The starting design is a nanobody modelled against endoribonuclease YbeY from Pseudobdellovibrionaceae, with its CDR2 loop providing most of the contact. Every structure and binding outcome here is a prediction from modelling, not a measurement.

Starting nanobody: EVQLVESGGGLVQAGESLRLSCAASGSISDSNIMGWYRQPPGKQREGVAAILQGGGTIYAESVKGRFAISKANAKNTVYLQMNSLRPEDTAVYYCKVSKYERAYWGQGTQVTVSS

Target, possibly one domain of the protein: MKVNIVNEPEKLLSAPQLKKLVQRICRYFAVKKIRNRQMLLKKKELTVVFLSRAEMKTINYQFRKKNKPTDILSFASGDPESLGELLLCLPVLEEQAKRQQHSLQHETAYMLIHGILHLLGYDHELSKAEEQLMFRLQDRCFEEISRLFRSNIQSNST

Here is the predicted structure of the unmutated complex.
């Protein structure tokens, strides 16, 4: 899976580190009994775009009629070679990380897992059962990823 | 600076199709978001469709399944294929290209769908 990073923020992870993280998430799910996992094997690229609060608010309003920024938006691709696009709003993720007493890296990794599950067809807004399923999958993936990248994802002290 | 010129608008009957084109004066390959917006008579401008740098697409609910956005980076052009047109699709259609925190707008092209 080729991973394209657009507008990589200086204070999070380098573009190579972000690419490695996203590729690891994709590899994790590609070997699990999950919805649409074959897309992870067949699709050749995924794009992650970092947006400002204003840009995210504009997109969220213009296309979803919600006049506020949000943490992440996931869009399937019309391109048969692409898994899709993940739009992240780093300022919103920073606020969420502070409220939940997590590092920004922790919050971002969790949101990337969340966004990839959406591209695979999971939707936490469909039912309570779907929500619980997504959170279990997210938590299990995050635990595995954190084990492999211990100090860089879990720590806010460095 | 990027200048955008829309074309392909016109008068058609309900159920017919039109293809809009948006030609850019500069490269669009590194543009974050490219899209089509419309302003119906007496209403505010609203988003219709967008295409992201990596090819992901976004559609307003009212046009999903009927409209298709695409781009040709080599021609610096964004397209909107509009099928099964309805009278409520009548509007001035604008192209928008976003590069980082800058946005560029076209002059607009009129689409009129008669019942």
């Amino acid at each position: 899976m080729k991973v394209n990073i657009v507008n990589e923020p200086e204070k999070l992870l380098s573009a190579p580190q972000l690419k490695k993280l996203v590729q690891r998430i994709c590899r994790y799910f590609a070997v699990k009994k999950i919805r649409n996992r074959q897309m992870l094997l067949k699709k050749k690229e995924l794009t992650v775009v970092f947006l400002s609060r204003a840009e995210m608010k504009t997109i969220n309003y213009q296309f979803r009629k919600k006049n506020k920024p949000t943490d992440i938006l996931s869009f399937a691709s019309g391109d048969p070679e692409s898994l899709g696009e993940l739009l992240l709003c780093l300022p919103v993720l920073e606020e969420q990380a502070k409220r939940q007493q997590h590092s920004l890296q922790h919050e971002t990794a969790y949101m990337l897992i969340h966004g990839i599950l959406h591209l695979l067809g999971y939707d936490h807004e469909l039912s309570k059962a779907e929500e619980q399923l997504m959170f279990r999958l997210q938590d299990r993936c995050f635990e595995e990823i954190s084990r492999l990248f211990r100090s860089n994802i879990q720590s806010n002290s460095t | 600076e990027v200048q955008l010129v829309e074309s392909g608008g016109g008068l058609v009957q309900a159920g017919e199709s039109l293809r809009l084109s948006c030609a850019a004066s500069g490269s669009i390959s590194d543009s974050n978001i490219m899209g089509w917006y419309r302003q119906p008579p007496g209403k505010q401008r609203e988003g219709v469709a967008a295409i992201l740098q990596g090819g992901g697409t976004i559609y307003a609910e009212s046009v999903k399944g009927r409209f298709a956005i695409s781009k040709a980076n080599a021609k610096n052009t964004v397209y909107l294929q509009m099928n099964s047109l309805r009278p409520e699709d009548t509007a001035v259609y604008y192209c928008k290209v976003s590069k980082y925190e800058r946005a560029y707008w076209g002059q607009g092209t009129q689409v009129t769908v008669s019942s």

Numbering is sequential along each chain and follows no antibody scheme. In CDR2, L52 rests against target F75, E85 and L87, and I58 against target I59, F63 and F75. Binder A50 meets target F63, Q53 meets target V6, and the backbones of G54, G55 and G56 hydrogen-bond to target E85. Outside this loop, binder I33, Y37 and Y100 touch target I59, Q62 and N7, respectively. Each variant is built on and compared with the template, meaning the best design so far.

The first variant is G56L+Y59L. Binder G56 bonds through its backbone to target E85, while Y59 only grazes target F63. The pair is computed to be unfavorable and is dropped. The variant has no reliable placement on the target. Leucine may crowd the glycine-rich turn, but the two swaps cannot be judged separately.

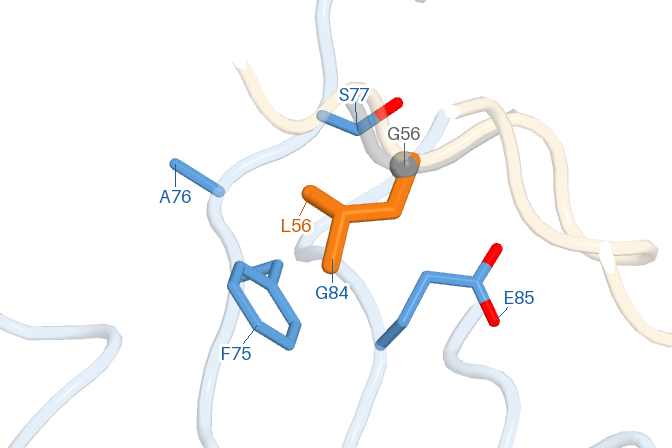
G56L laid onto the template's pose near target F75, S77 and E85, with the old side chain gray, the new one orange and target residues blue. Each close-up shows one of several predicted models, with close polar atoms joined by dashes; the discussion ignores those that don't recur across predictions.

S98T+E101D alters CDR3, where S98 has no stable partner and E101 brushes target S52. The modelled interface deteriorates, and the template stays. No dependable pose emerges, so the contacts do not explain the cost of these conservative swaps.

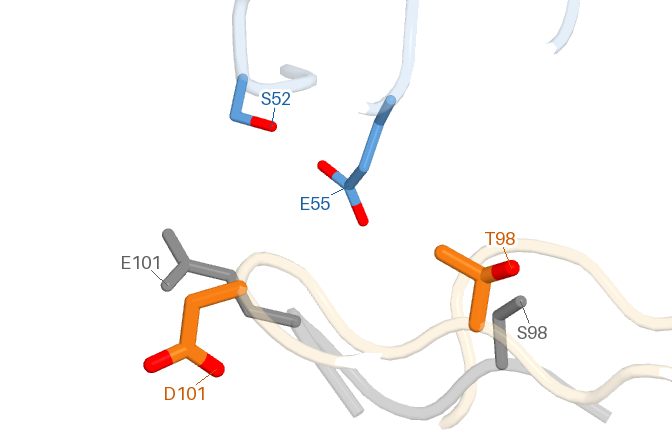
S98T+E101D with target S52 and E55.

N32R replaces a CDR1 asparagine lying lightly against target V6, N7 and V49. This swap is computed to be unfavorable and is set aside. The binder's position becomes uncertain, perhaps because arginine is too long for the space.

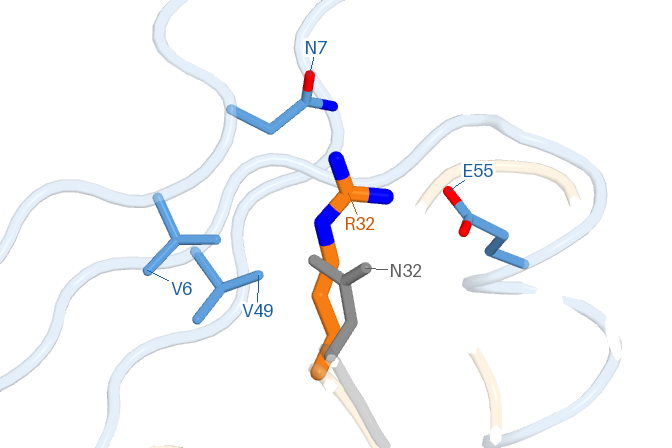
N32R with target V6, N7, V49 and E55.

In G55A+Y100N, the old glycine makes a backbone hydrogen bond to target E85 and the old tyrosine leans on target N7. The modelled interface deteriorates, so neither swap is kept. The variant cannot be placed with confidence. A methyl group could strain the turn, or the loss of the aromatic ring could remove useful surface.

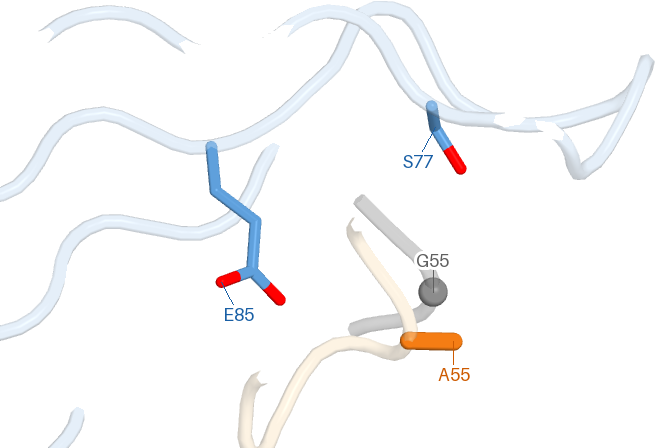
G55A with target S77 and E85.

Y59R changes only the binder tyrosine that skims target F63. It is computed to be unfavorable, leaving the starting design as the template. No trustworthy pose results. Both variants lacking this tyrosine lose ground, so its ring may help support CDR2, although its faint target contact offers little explanation.

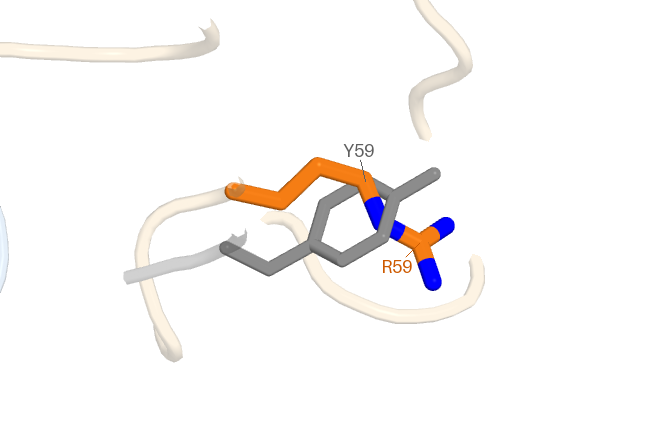
Y59R, with no target residue close enough to be drawn.

A50Y+G56H puts rings in place of an alanine touching target F63 and a glycine bonded to target E85. The modelled interface deteriorates and the pair is discarded. The new contacts are uncertain, but crowding at either site is plausible. At binder position 56, it would also fit the earlier leucine variant.

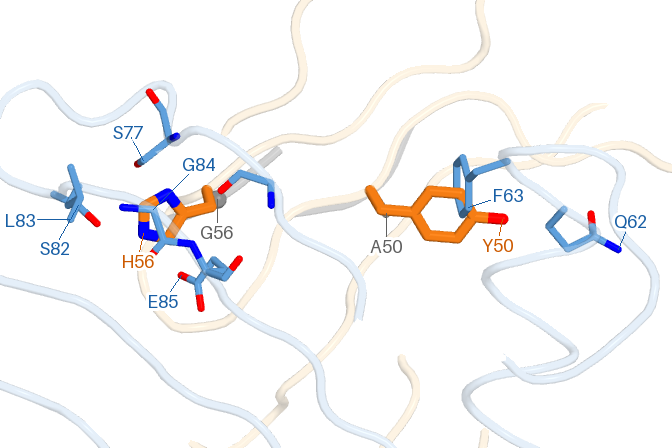
A50Y+G56H laid onto the template's pose near target Q62, F63, F75 and E85.

L52F enlarges the binder leucine that sits against target F75, E85 and L87. The modelled interface improves, and this variant becomes the template. F52 keeps target F75 and L87 and also reaches I59. Elsewhere, binder I58 gains target R64, and Y100 gains target L51 and S52. The broader ring probably fills the hydrophobic space between the target's strands and helix more completely.

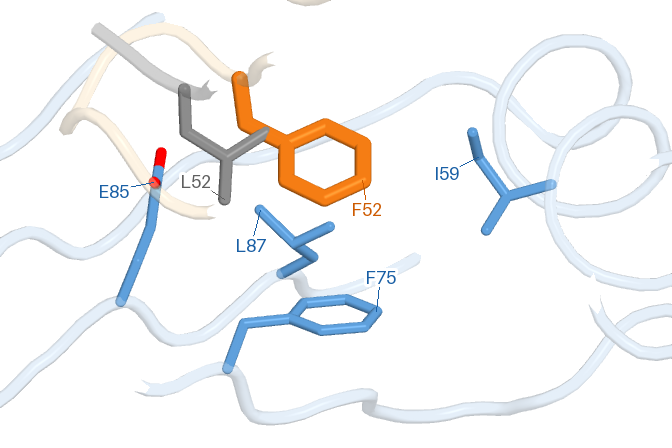
L52F with target I59, F75, E85 and L87.

Q53I changes the next binder residue, which in this template touches target V6 and bonds through its backbone to target E85. The swap is computed to be favorable and joins L52F in the template. I53 lies against both V6 and V49 of the target, though its backbone bond is gone, as is the contact of binder I58 with target R64. A branched hydrocarbon likely suits these strand valines better than a polar amide does.

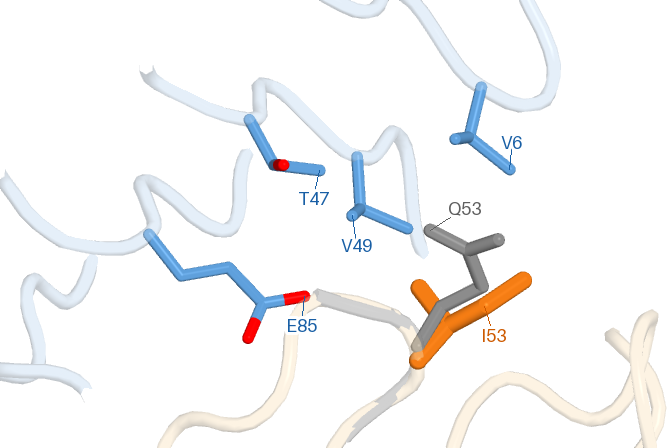
Q53I with target V6, T47, V49 and E85.

G55T+I58Y replaces a glycine bonded to target E85 and an isoleucine nestled against target F63 and F75. The modelled interface deteriorates sharply, and the template is unchanged. No reliable pose remains. Threonine may distort the turn, as alanine may have done, or tyrosine may be too bulky beside the two phenylalanines.

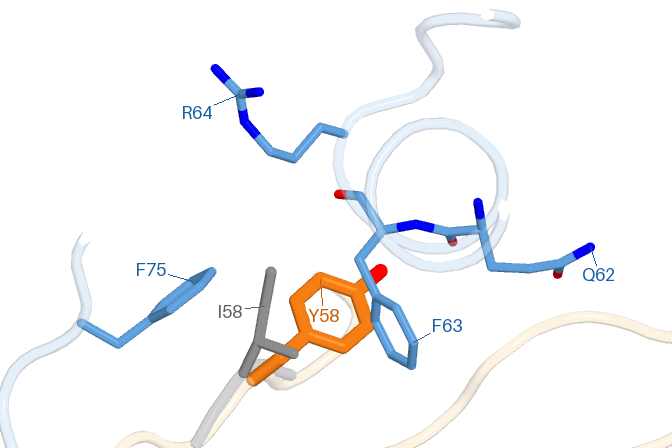
I58Y laid onto the template's pose near target Q62, F63, R64 and F75.

S29L swaps a CDR1 serine that has no lasting contact with the target. It is computed to be strongly unfavorable and is not kept. Leucine finds no partner either, while binder S98 loses its hydrogen bond to target E55, and Y100 loses both its contact with target L51 and its backbone bond to target S52. The effect looks indirect, possibly a change in CDR1 shape that displaces CDR3.

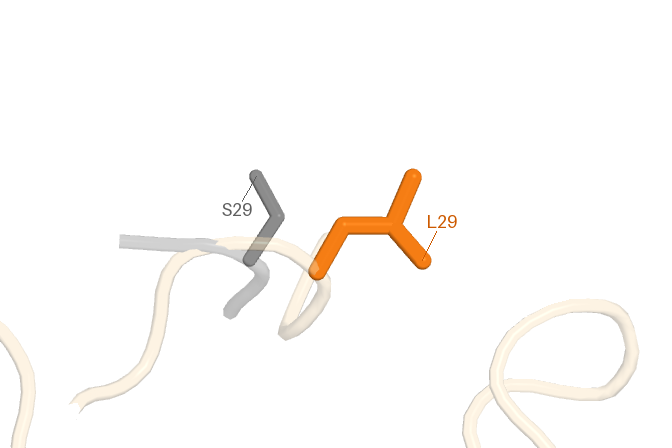
S29L, with no target residue near enough to appear.

In T57L+S98D, the old threonine just reaches target F75 and A76, and the old serine touches and hydrogen-bonds to target E55. The modelled interface improves, and both swaps enter the template. L57 lies against target G78 and forms a backbone-to-backbone hydrogen bond with target A76, while binder G55 gains one with target G78. D98 still touches target E55 but loses the hydrogen bond. Closer backbone pairing seems a likelier source of the gain than two neighboring acids, but neither swap is tested alone.

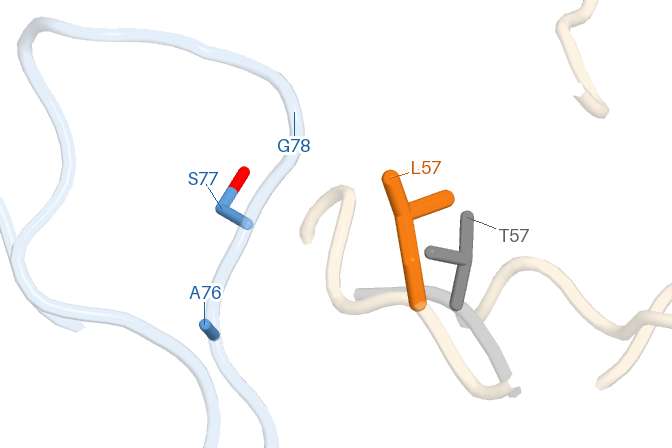
T57L with target A76, S77 and G78.

I58L moves the branch point of the binder side chain that meets target F63 and F75. The modelled interface is essentially unchanged, so the template retains isoleucine. L58 holds both phenylalanines and adds target I59, and the backbone bond from binder G47 to target Q62 now goes to that residue's backbone. This patch appears to accept either aliphatic shape.

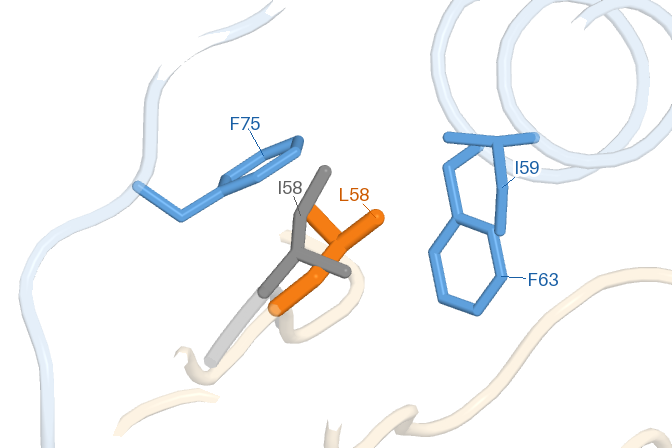
I58L with target I59, F63 and F75.

S29L+F52L combines the swap at the noncontacting serine with a reversal at binder F52, whose ring now touches target I59, F75, E85 and L87. The combination is computed to be unfavorable and is dropped. L29 again has no steady partner, L52 falls short of target I59, and binder N32 loses its bond to target N7 and its packing with target L51 and E55. The direction agrees with both earlier single swaps, though the contacts do not explain why the setback is milder than with S29L alone.

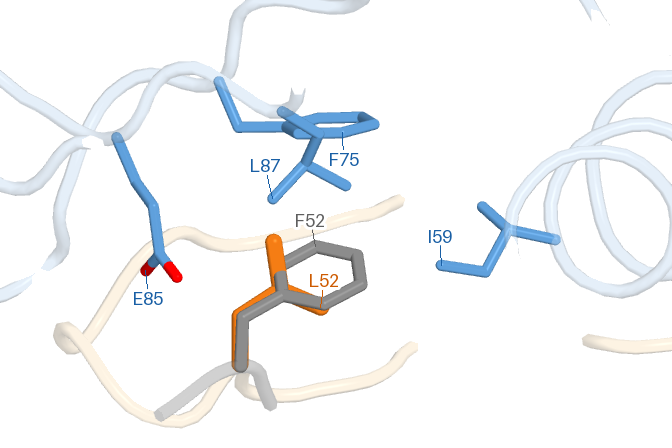
F52L with target I59, F75, E85 and L87.

G55P puts proline at a glycine whose backbone now bonds to target S77, G78 and E85. The modelled interface deteriorates greatly, and glycine stays. The binder shifts, with P55 touching target N4 instead. Framework residues Q44 and R45 gain bonds to target Y61 and K65, while binder N32 loses packing with target L51 and E55, and Y37 with target F63. Proline lacks a backbone NH and restricts backbone angles. Together with the alanine and threonine variants, this suggests that the turn depends on glycine's small size and flexibility.

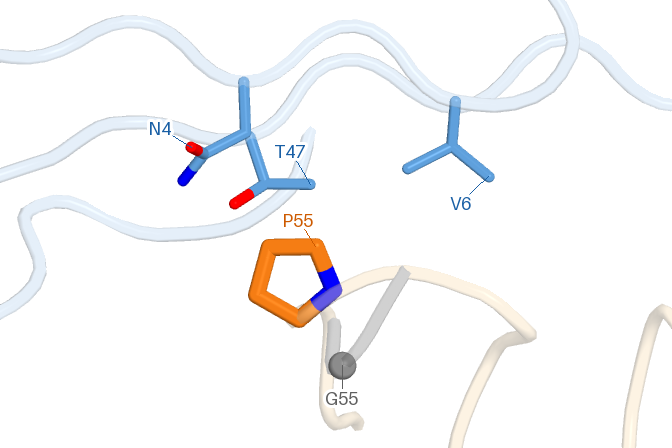
G55P with the old binder laid onto the new pose, near target N4, V6 and T47.

N32R returns on the current template, where the asparagine hydrogen-bonds to target N7 and E55 and fits against target L51 and E55. The swap is computed to be strongly unfavorable and is discarded. R32 forms a salt bridge with target E55 but gives up the other partners. Binder E46 gains a salt bridge with target K65, while I33 loses target E55 and I53 loses target V49. As before, arginine seems too long for the site, and the new charge pairs apparently do not make up for the lost fit.

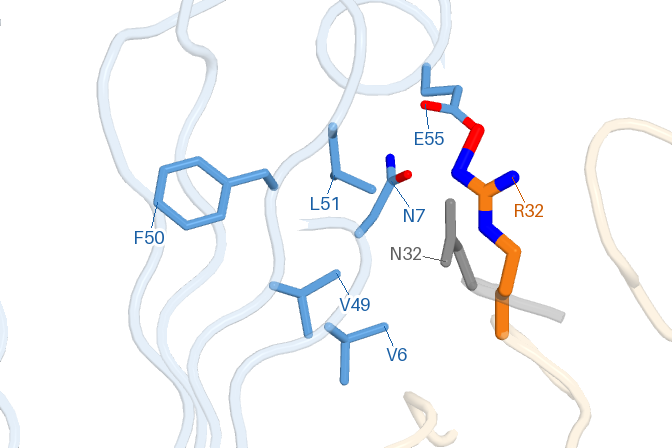
N32R with target N7, V49, L51 and E55.

The best design overall carries L52F+Q53I+T57L+S98D. It is computed to be far more favorable than the start, and its predicted interface is moderately confident.

Final nanobody: EVQLVESGGGLVQAGESLRLSCAASGSISDSNIMGWYRQPPGKQREGVAAIFIGGGLIYAESVKGRFAISKANAKNTVYLQMNSLRPEDTAVYYCKVDKYERAYWGQGTQVTVSS

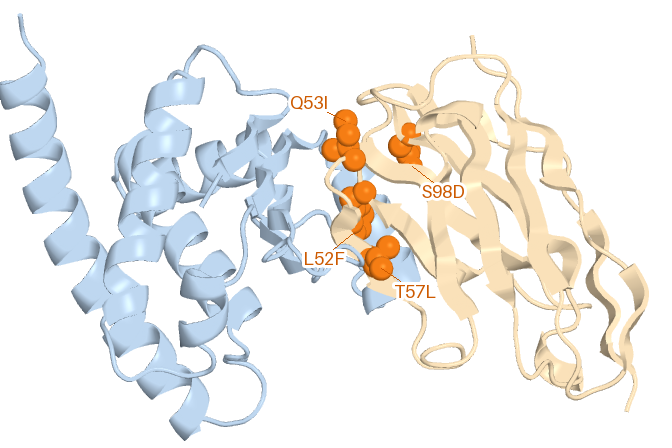
The whole final complex, with the target pale blue, the binder pale orange and the side chains that differ from the start as orange spheres.

Against this target, the predictions favor a CDR2 that sets hydrophobic side chains on both sides of a glycine turn. Phenylalanine at binder position 52 spans target I59, F75 and L87, isoleucine at 53 covers target V6 and V49, and isoleucine or leucine at 58 meets target F63 and F75. Binder G54, G55 and G56 offer their backbones to target E85, while G55 and L57 pair with the target backbone at G78 and A76. The evidence for L57 comes only in combination with D98.

Around that core, the models favor a compact polar residue at binder position 32, where asparagine links target N7 and E55. Binder I33, Y37 and A50 line the target helix, and Y100 covers target L51 while bonding through its backbone to target S52 and E55. The predictions argue against arginine at binder position 32 or 59, proline at 55, and leucine at 29, even though that last site has no steady target contact. Other replacements of G55 or G56, and tyrosine at 50 or 58, also look risky, though they appear only in paired swaps.